A tryptophan on one of the target's helices lay in the midst of a largely helical binding site, within reach of two helices of a 73-residue minibinder. The target was a BlaI/MecI/CopY family transcriptional regulator from Haliscomenobacter sp., or possibly one domain of it. All structures were modelled, and every effect came from comparing predicted interfaces rather than from measurement.

Target sequence: MKNLPSPHNEGSTPTKSELEILHVLWQFGPSTVRTVNERLNEQREVNYSSTLKLMQLMEIKGLLQRDTNDRSHVYRPAENPEKVQTQVVNGLRDLAFGGSTSRLVMRALGDGSATPDELEEIKRLIEKMQKKG

Starting binder sequence: SRYEDGRRLRRILRRIYNRVWRSDEPDIELLWFLFTLRAEIRRSVAGSPEELEEIEAQDAADAEEDAAEEAAQ

The predicted pose of the binder on its target:
């Protein structure tokens, strides 16, 4: 059963299907719709037209970019979320480097997703980067 | 430097992202948080669109290096 995409419910977080596509592009580099669909089919059955429609929508939402000047039709993840709703982008930026960023990261990763050594180094690096000399 | 600290931080976060992704039931919200955090770190250290492209290329090279090290183990 497939979750219905909705701007009200998913304004800041991609759906599982969108994240799967982002993961393929992040792990294997910029790719055509065909290549992405082939990668998805390694794990579950996904028809080509569904992948095509979703990737086109993701570009409109600002999650993907493509080079339309070439015949390649290659997509890549957007590293600049300016095409996402402004409220969502500003909220993520405040979270990432706001006053509570270190605490949020430690909460998110403290359940065993990161090792104690990784957590300590992450904390140290965030604090160094927030320092203004 | 801030550039090198950001690079080290993104590298650690990428390794955690990959570990979470490979788990039996990956936490989608955590994966999205890690992806977004890495993108924001890139923007915080880049002074121009050209520098952002260089940073992305560096991250790709670091990812290849890490993958090669894992395969050698």
């Amino acid at each position: 059963m497939k979750n219905l995409p909705s701007p009200h419910n998913e304004g800041s977080t991609p759906t599982k299907s969108e994240l799967e596509i982002l993961h393929v592009l992040w792990q294997f580099g910029p790719s055509t719709v065909r290549t992405v669909n082939e990668r998805l089919n390694e794990q579950r059955e996904v028809n080509y037209s569904s992948t095509l429609k979703l990737m086109q929508l993701m570009e409109i939402k600002g999650l993907l970019q493509r080079d339309t000047n070439d015949r390649s039709h290659v997509y890549r993840p957007a590293e600049n979320p300016e095409k996402v709703q402004t409220q969502v982008v500003n909220g993520l930026r405040d979270l990432a480097f706001g006053g509570s960023t270190s605490r949020l990261v430690m909460r998110a990763l403290g359940d065993g997703s990161a090792t104690p050594d990784e957590l300590e180094e992450i904390k140290r690096l965030i604090e160094k980067m927030q320092k203004k000399g | 430097s801030r550039y090198e600290d950001g690079r080290r931080l993104r590298r650690i976060l990428r390794r955690i992202y990959n570990r979470v992704w490979r788990s039996d039931e990956p936490d989608i919200e955590l994966l999205w948080f890690l992806f977004t955090l890495r993108a924001e770190i890139r923007r915080s250290v880049a002074g121009s669109p050209e520098e952002l492209e260089e940073i992305e290329a560096q991250d790709a090279a670091d990812a290849e290096e890490d993958a090669a090290e894992e395969a050698a183990q």

Each design carried one or two binder substitutions and was compared with the parent sequence, the best design up to that point.

The L34I variant was predicted to keep the strength of the parent sequence. Both isomers rested against target L109 from helix 2, suggesting that either shape suited this hydrophobic contact, although binder Y17 lost its hydrogen bond to target H23.

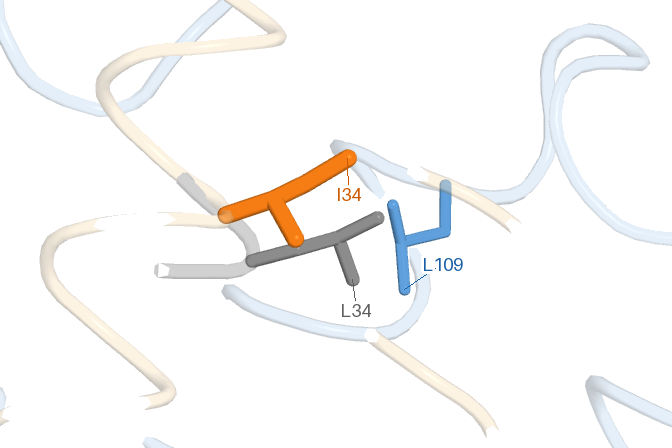
L34I beside target L109, with the old side chain gray, the new one orange and target residues blue. Throughout, dashed lines are the polar contacts of just the one model drawn; the description keeps to bonds found in a majority of the models.

With E29Q and R43N applied, modelled binding persisted essentially unchanged. Position 29 only grazed target T13, whether charged or neutral. N43 gave up the arginine's hydrogen bond to the backbone of target E79, which thus appeared dispensable.

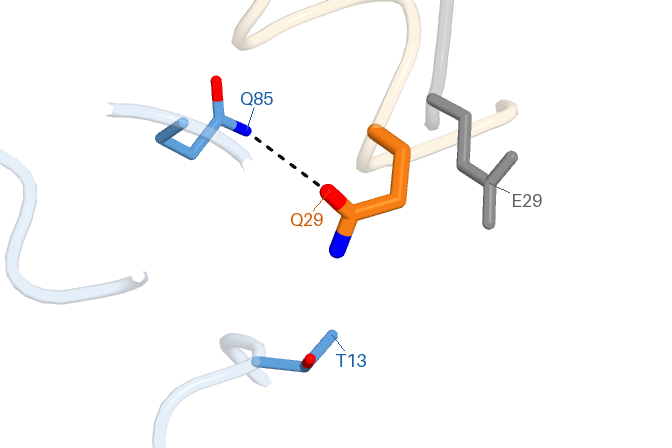
E29Q with target T13 and Q85.

The binder with N18V and R19L was a far weaker predicted hit. In helix 1 of the parent sequence, N18 hydrogen-bonded to target Q27, while R19 bonded to the backbone of target S113 and formed a salt bridge with target E118. Aliphatic side chains can supply none of these bonds, and the variant could not be placed reliably on the target.

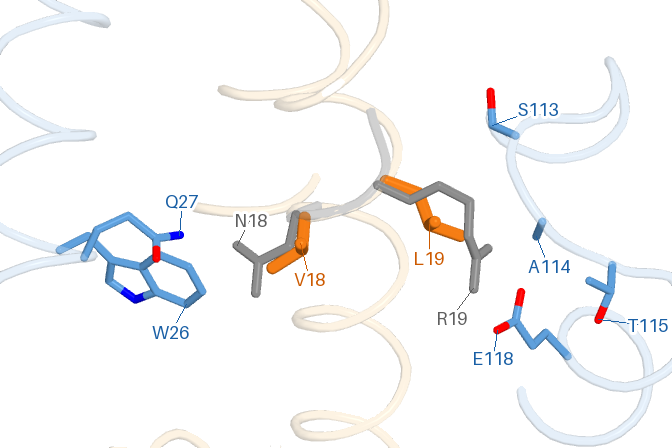
N18V and R19L laid onto the earlier pose, near target Q27, S113 and E118.

F33W with L34I was expected to leave the binder about as able to bind. The larger ring exchanged target L104, V105 and A108 for V88 and R103, while I34 lost steady contact. The new contacts may have offset the losses.

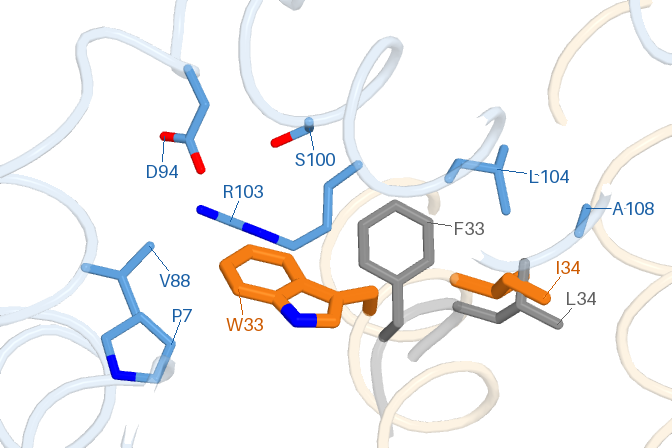
F33W and L34I with target V88, R103, L104 and A108.

The computed interaction of the R14K and E56V variant held its strength. K14 left target W26 and merely brushed Q27, while V56 removed a negative charge close to target E79. Binder N18 also lost its bond to target Q27, hinting that R19L had been the costlier half of the N18V and R19L pair.

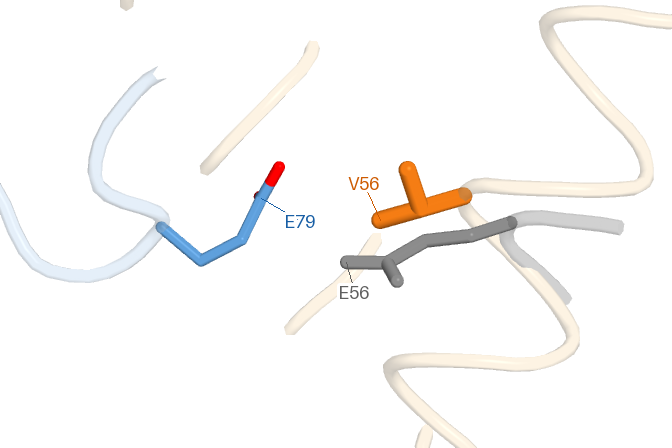
E56V with target E79.

When R8N and R42W were applied, predicted binding stayed about level. N8 retained contact with target L125 but lost the salt bridge to E121, which seemed inessential. In helix 2, R42 had scarcely reached target W26, and W42 found no lasting partner.

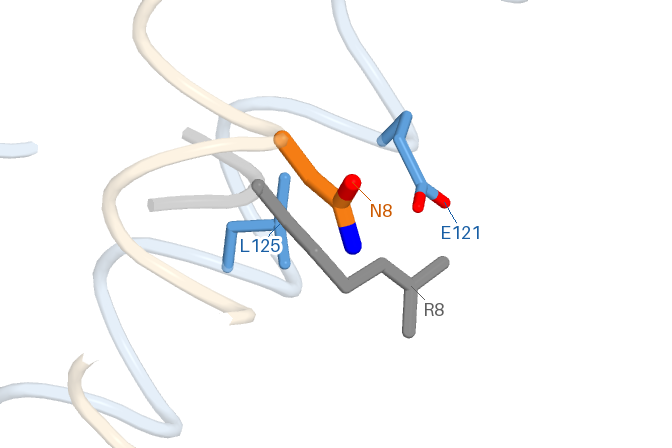
R8N with target E121 and L125.

The binder with F35A and Q58E was a stronger predicted hit and became the parent sequence. F35 had lain against target W26 and P77, whereas A35 met only W26. Position 58, in helix 3, had no steady contact before or after. A smaller residue may have let helix 2 settle more easily, but the substitutions were not tested separately.

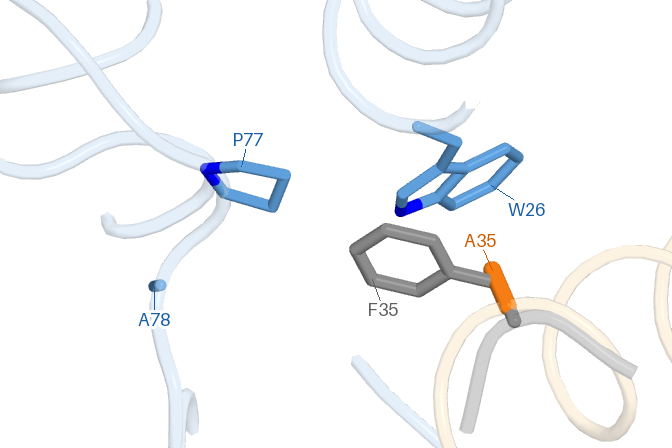
F35A with target W26, P77 and A78.

R38M with G47E was expected to leave binding much as it was. R38 had only skimmed target W26 and Q27, and neither M38 nor loop position 47 engaged the target. A new salt bridge between binder R15 and target E118 brought no evident benefit.

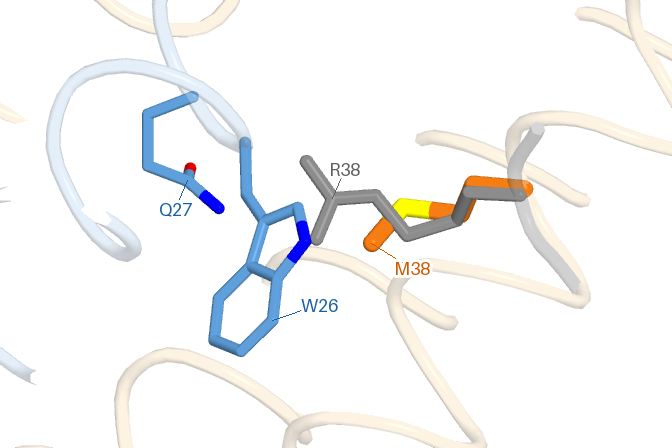
R38M with target W26 and Q27.

The modelled interaction of the R19T and A35I variant lost a great deal of strength. T19 touched target S113 but lacked the arginine's hydrogen bond and its salt bridge to E118, while I35 still met target W26. The binder shifted, loosening the contacts of its I16 and Y17. Both designs that replaced R19 fared much worse, implicating it as an anchor, although added bulk at position 35 may also have mattered.

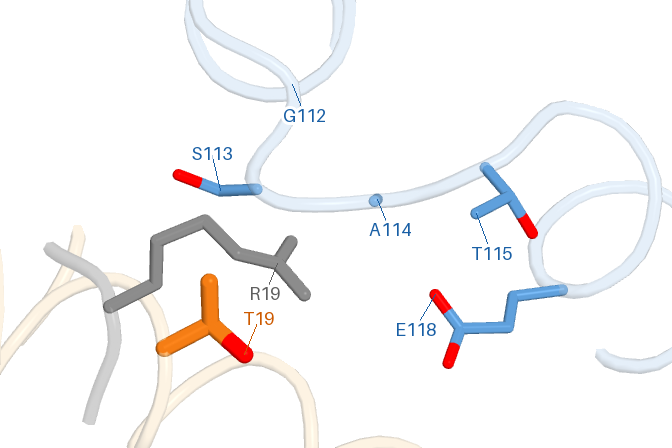
R19T with target S113, A114 and E118.

When E40K was applied, predicted binding strengthened, and the substitution was carried forward. E40, in helix 2, had formed a salt bridge with target R93. The lysine instead lay along target L92 and F97 and hydrogen-bonded to the backbone of L92 and L95. Its hydrocarbon stem and terminal amine, a good donor to carbonyl oxygens, apparently suited this end of a target helix better than the ion pair had.

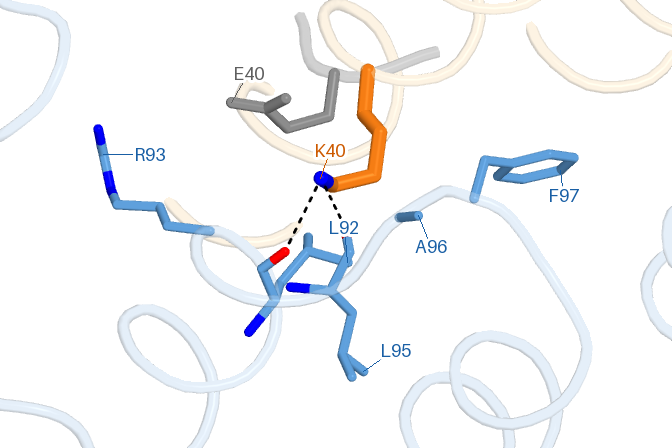
E40K with target L92, R93, L95 and F97.

The binder with E29S was a comparable predicted hit. Serine touched target T86 as glutamate had, again suggesting that this position needed no charge.

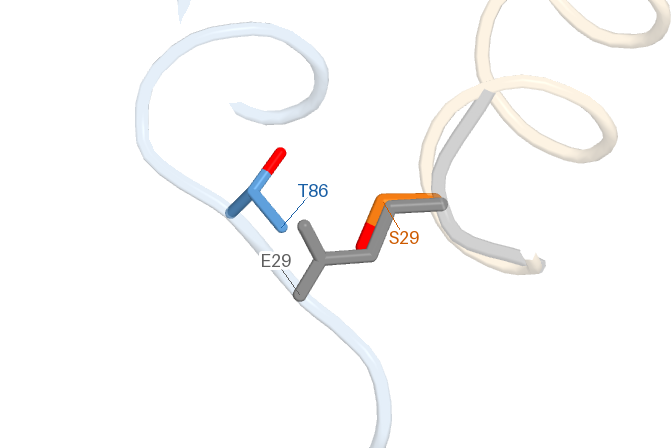
E29S with target T86.

K40V was expected to leave the binder less able to bind. Valine contacted target V89 and L92 but did not reach F97, and its side chain could not donate hydrogen bonds to the target backbone. Hydrophobic contact alone therefore seemed not to account for the lysine's advantage.

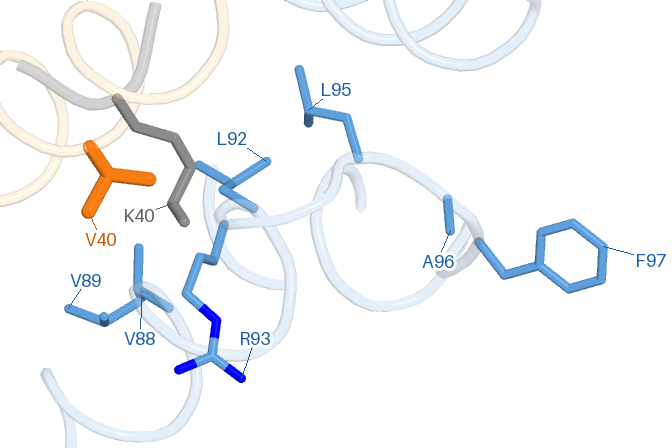
K40V with target V89, L92, L95 and F97.

The computed interaction of the G6A and L9Q variant was far weaker. In helix 1, L9 had nestled against target I122 and L125, but Q9 kept only L125, and A6 lost the glycine's marginal contact with target M129. The binder moved, and its R2 also let go of target M129. A polar amide on a hydrophobic face was the likelier cause, though it was not isolated.

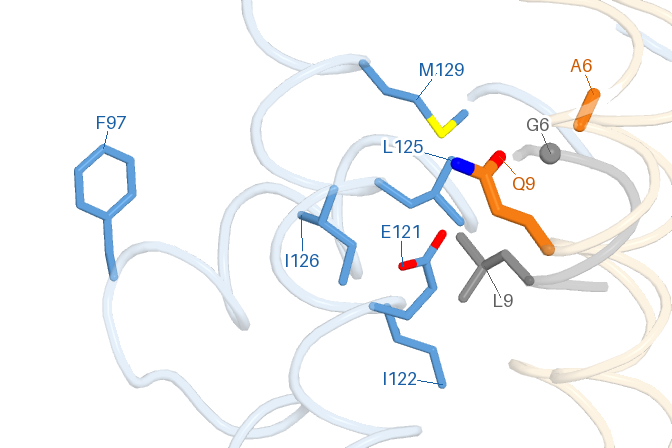
G6A and L9Q with target I122, L125 and M129.

When I12N was applied, predicted binding weakened sharply. Isoleucine had fitted against target E118, E121 and I122, whereas asparagine made only glancing contacts, and some helix 2 contacts lapsed as well. This single substitution indicated that the position needed nonpolar bulk.

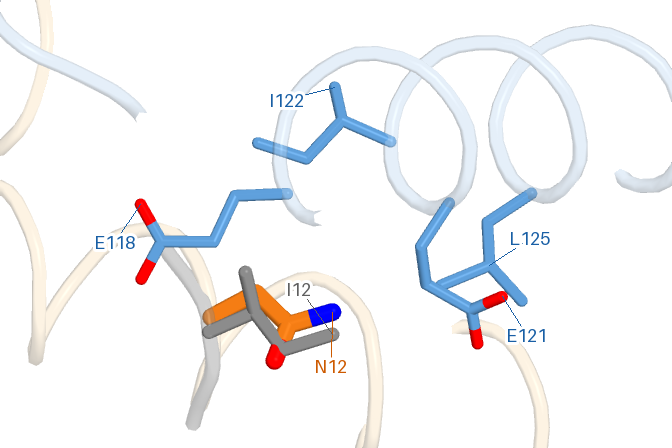
I12N with target E118, E121, I122 and L125.

The binder with E64Y was an equivalent predicted hit. In helix 3, a salt bridge to target R39 gave way to ring contacts with target F28 and R39, apparently an even trade.

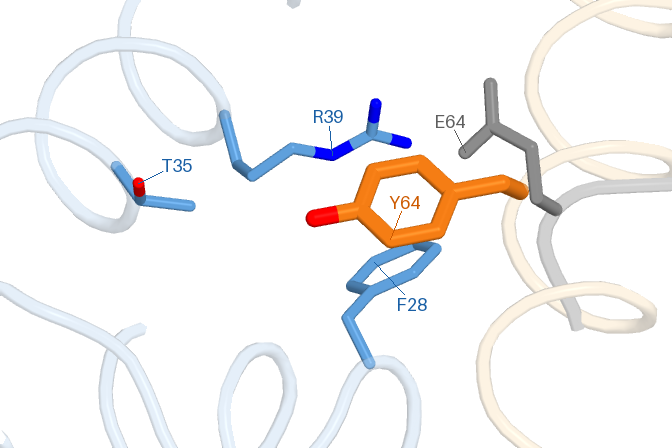
E64Y with target F28, T35 and R39.

W32Y with S44E was expected to leave the binder better able to bind, and both were kept. Tyrosine retained the tryptophan's contacts with target P14, L22, W26, P81 and V84 but dropped L63 and V89. Position 44 touched target F97 before and after. The salt bridge from binder R15 to target E118 appeared again, but it had not helped earlier, so the contacts did not clearly explain the gain or assign it to either substitution.

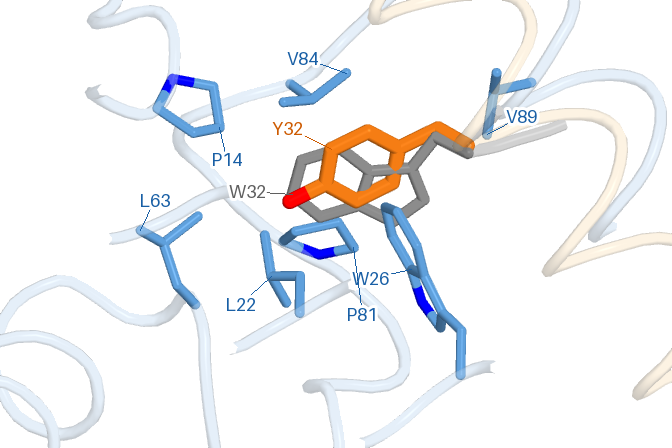
W32Y with target P14, L22, W26, P81 and V84.

This design was the best overall. It carried W32Y, F35A, E40K, S44E and Q58E, had a confidently modelled interface, and was predicted to bind far better than the starting binder.

Final binder sequence: SRYEDGRRLRRILRRIYNRVWRSDEPDIELLYFLATLRAKIRREVAGSPEELEEIEAEDAADAEEDAAEEAAQ

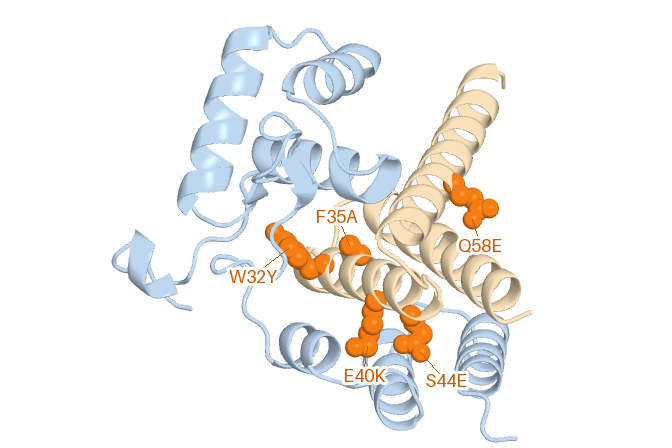
The final complex, with the target pale blue, the binder pale orange and side chains that differ from the start as orange spheres.

The predictions favored a binder whose first helix presented aliphatic side chains, L9 and I12, to the target surface around I122 and L125, together with R19 to bridge target E118 and the S113 backbone. On the second helix they favored lysine at position 40 over glutamate or valine, apparently as a long hydrogen-bond donor to the backbone of target L92 and L95. An aromatic residue at 32 and alanine at 35 bordered target W26 in the best design, although Y32 and A35 each arrived with a second substitution. Binder positions 8, 14, 29, 33, 34, 38, 43 and 64 tolerated the replacements tried. The changes to avoid were a polar residue at 12 and, on the evidence of paired substitutions, a polar residue at 9 or the loss of arginine at 19.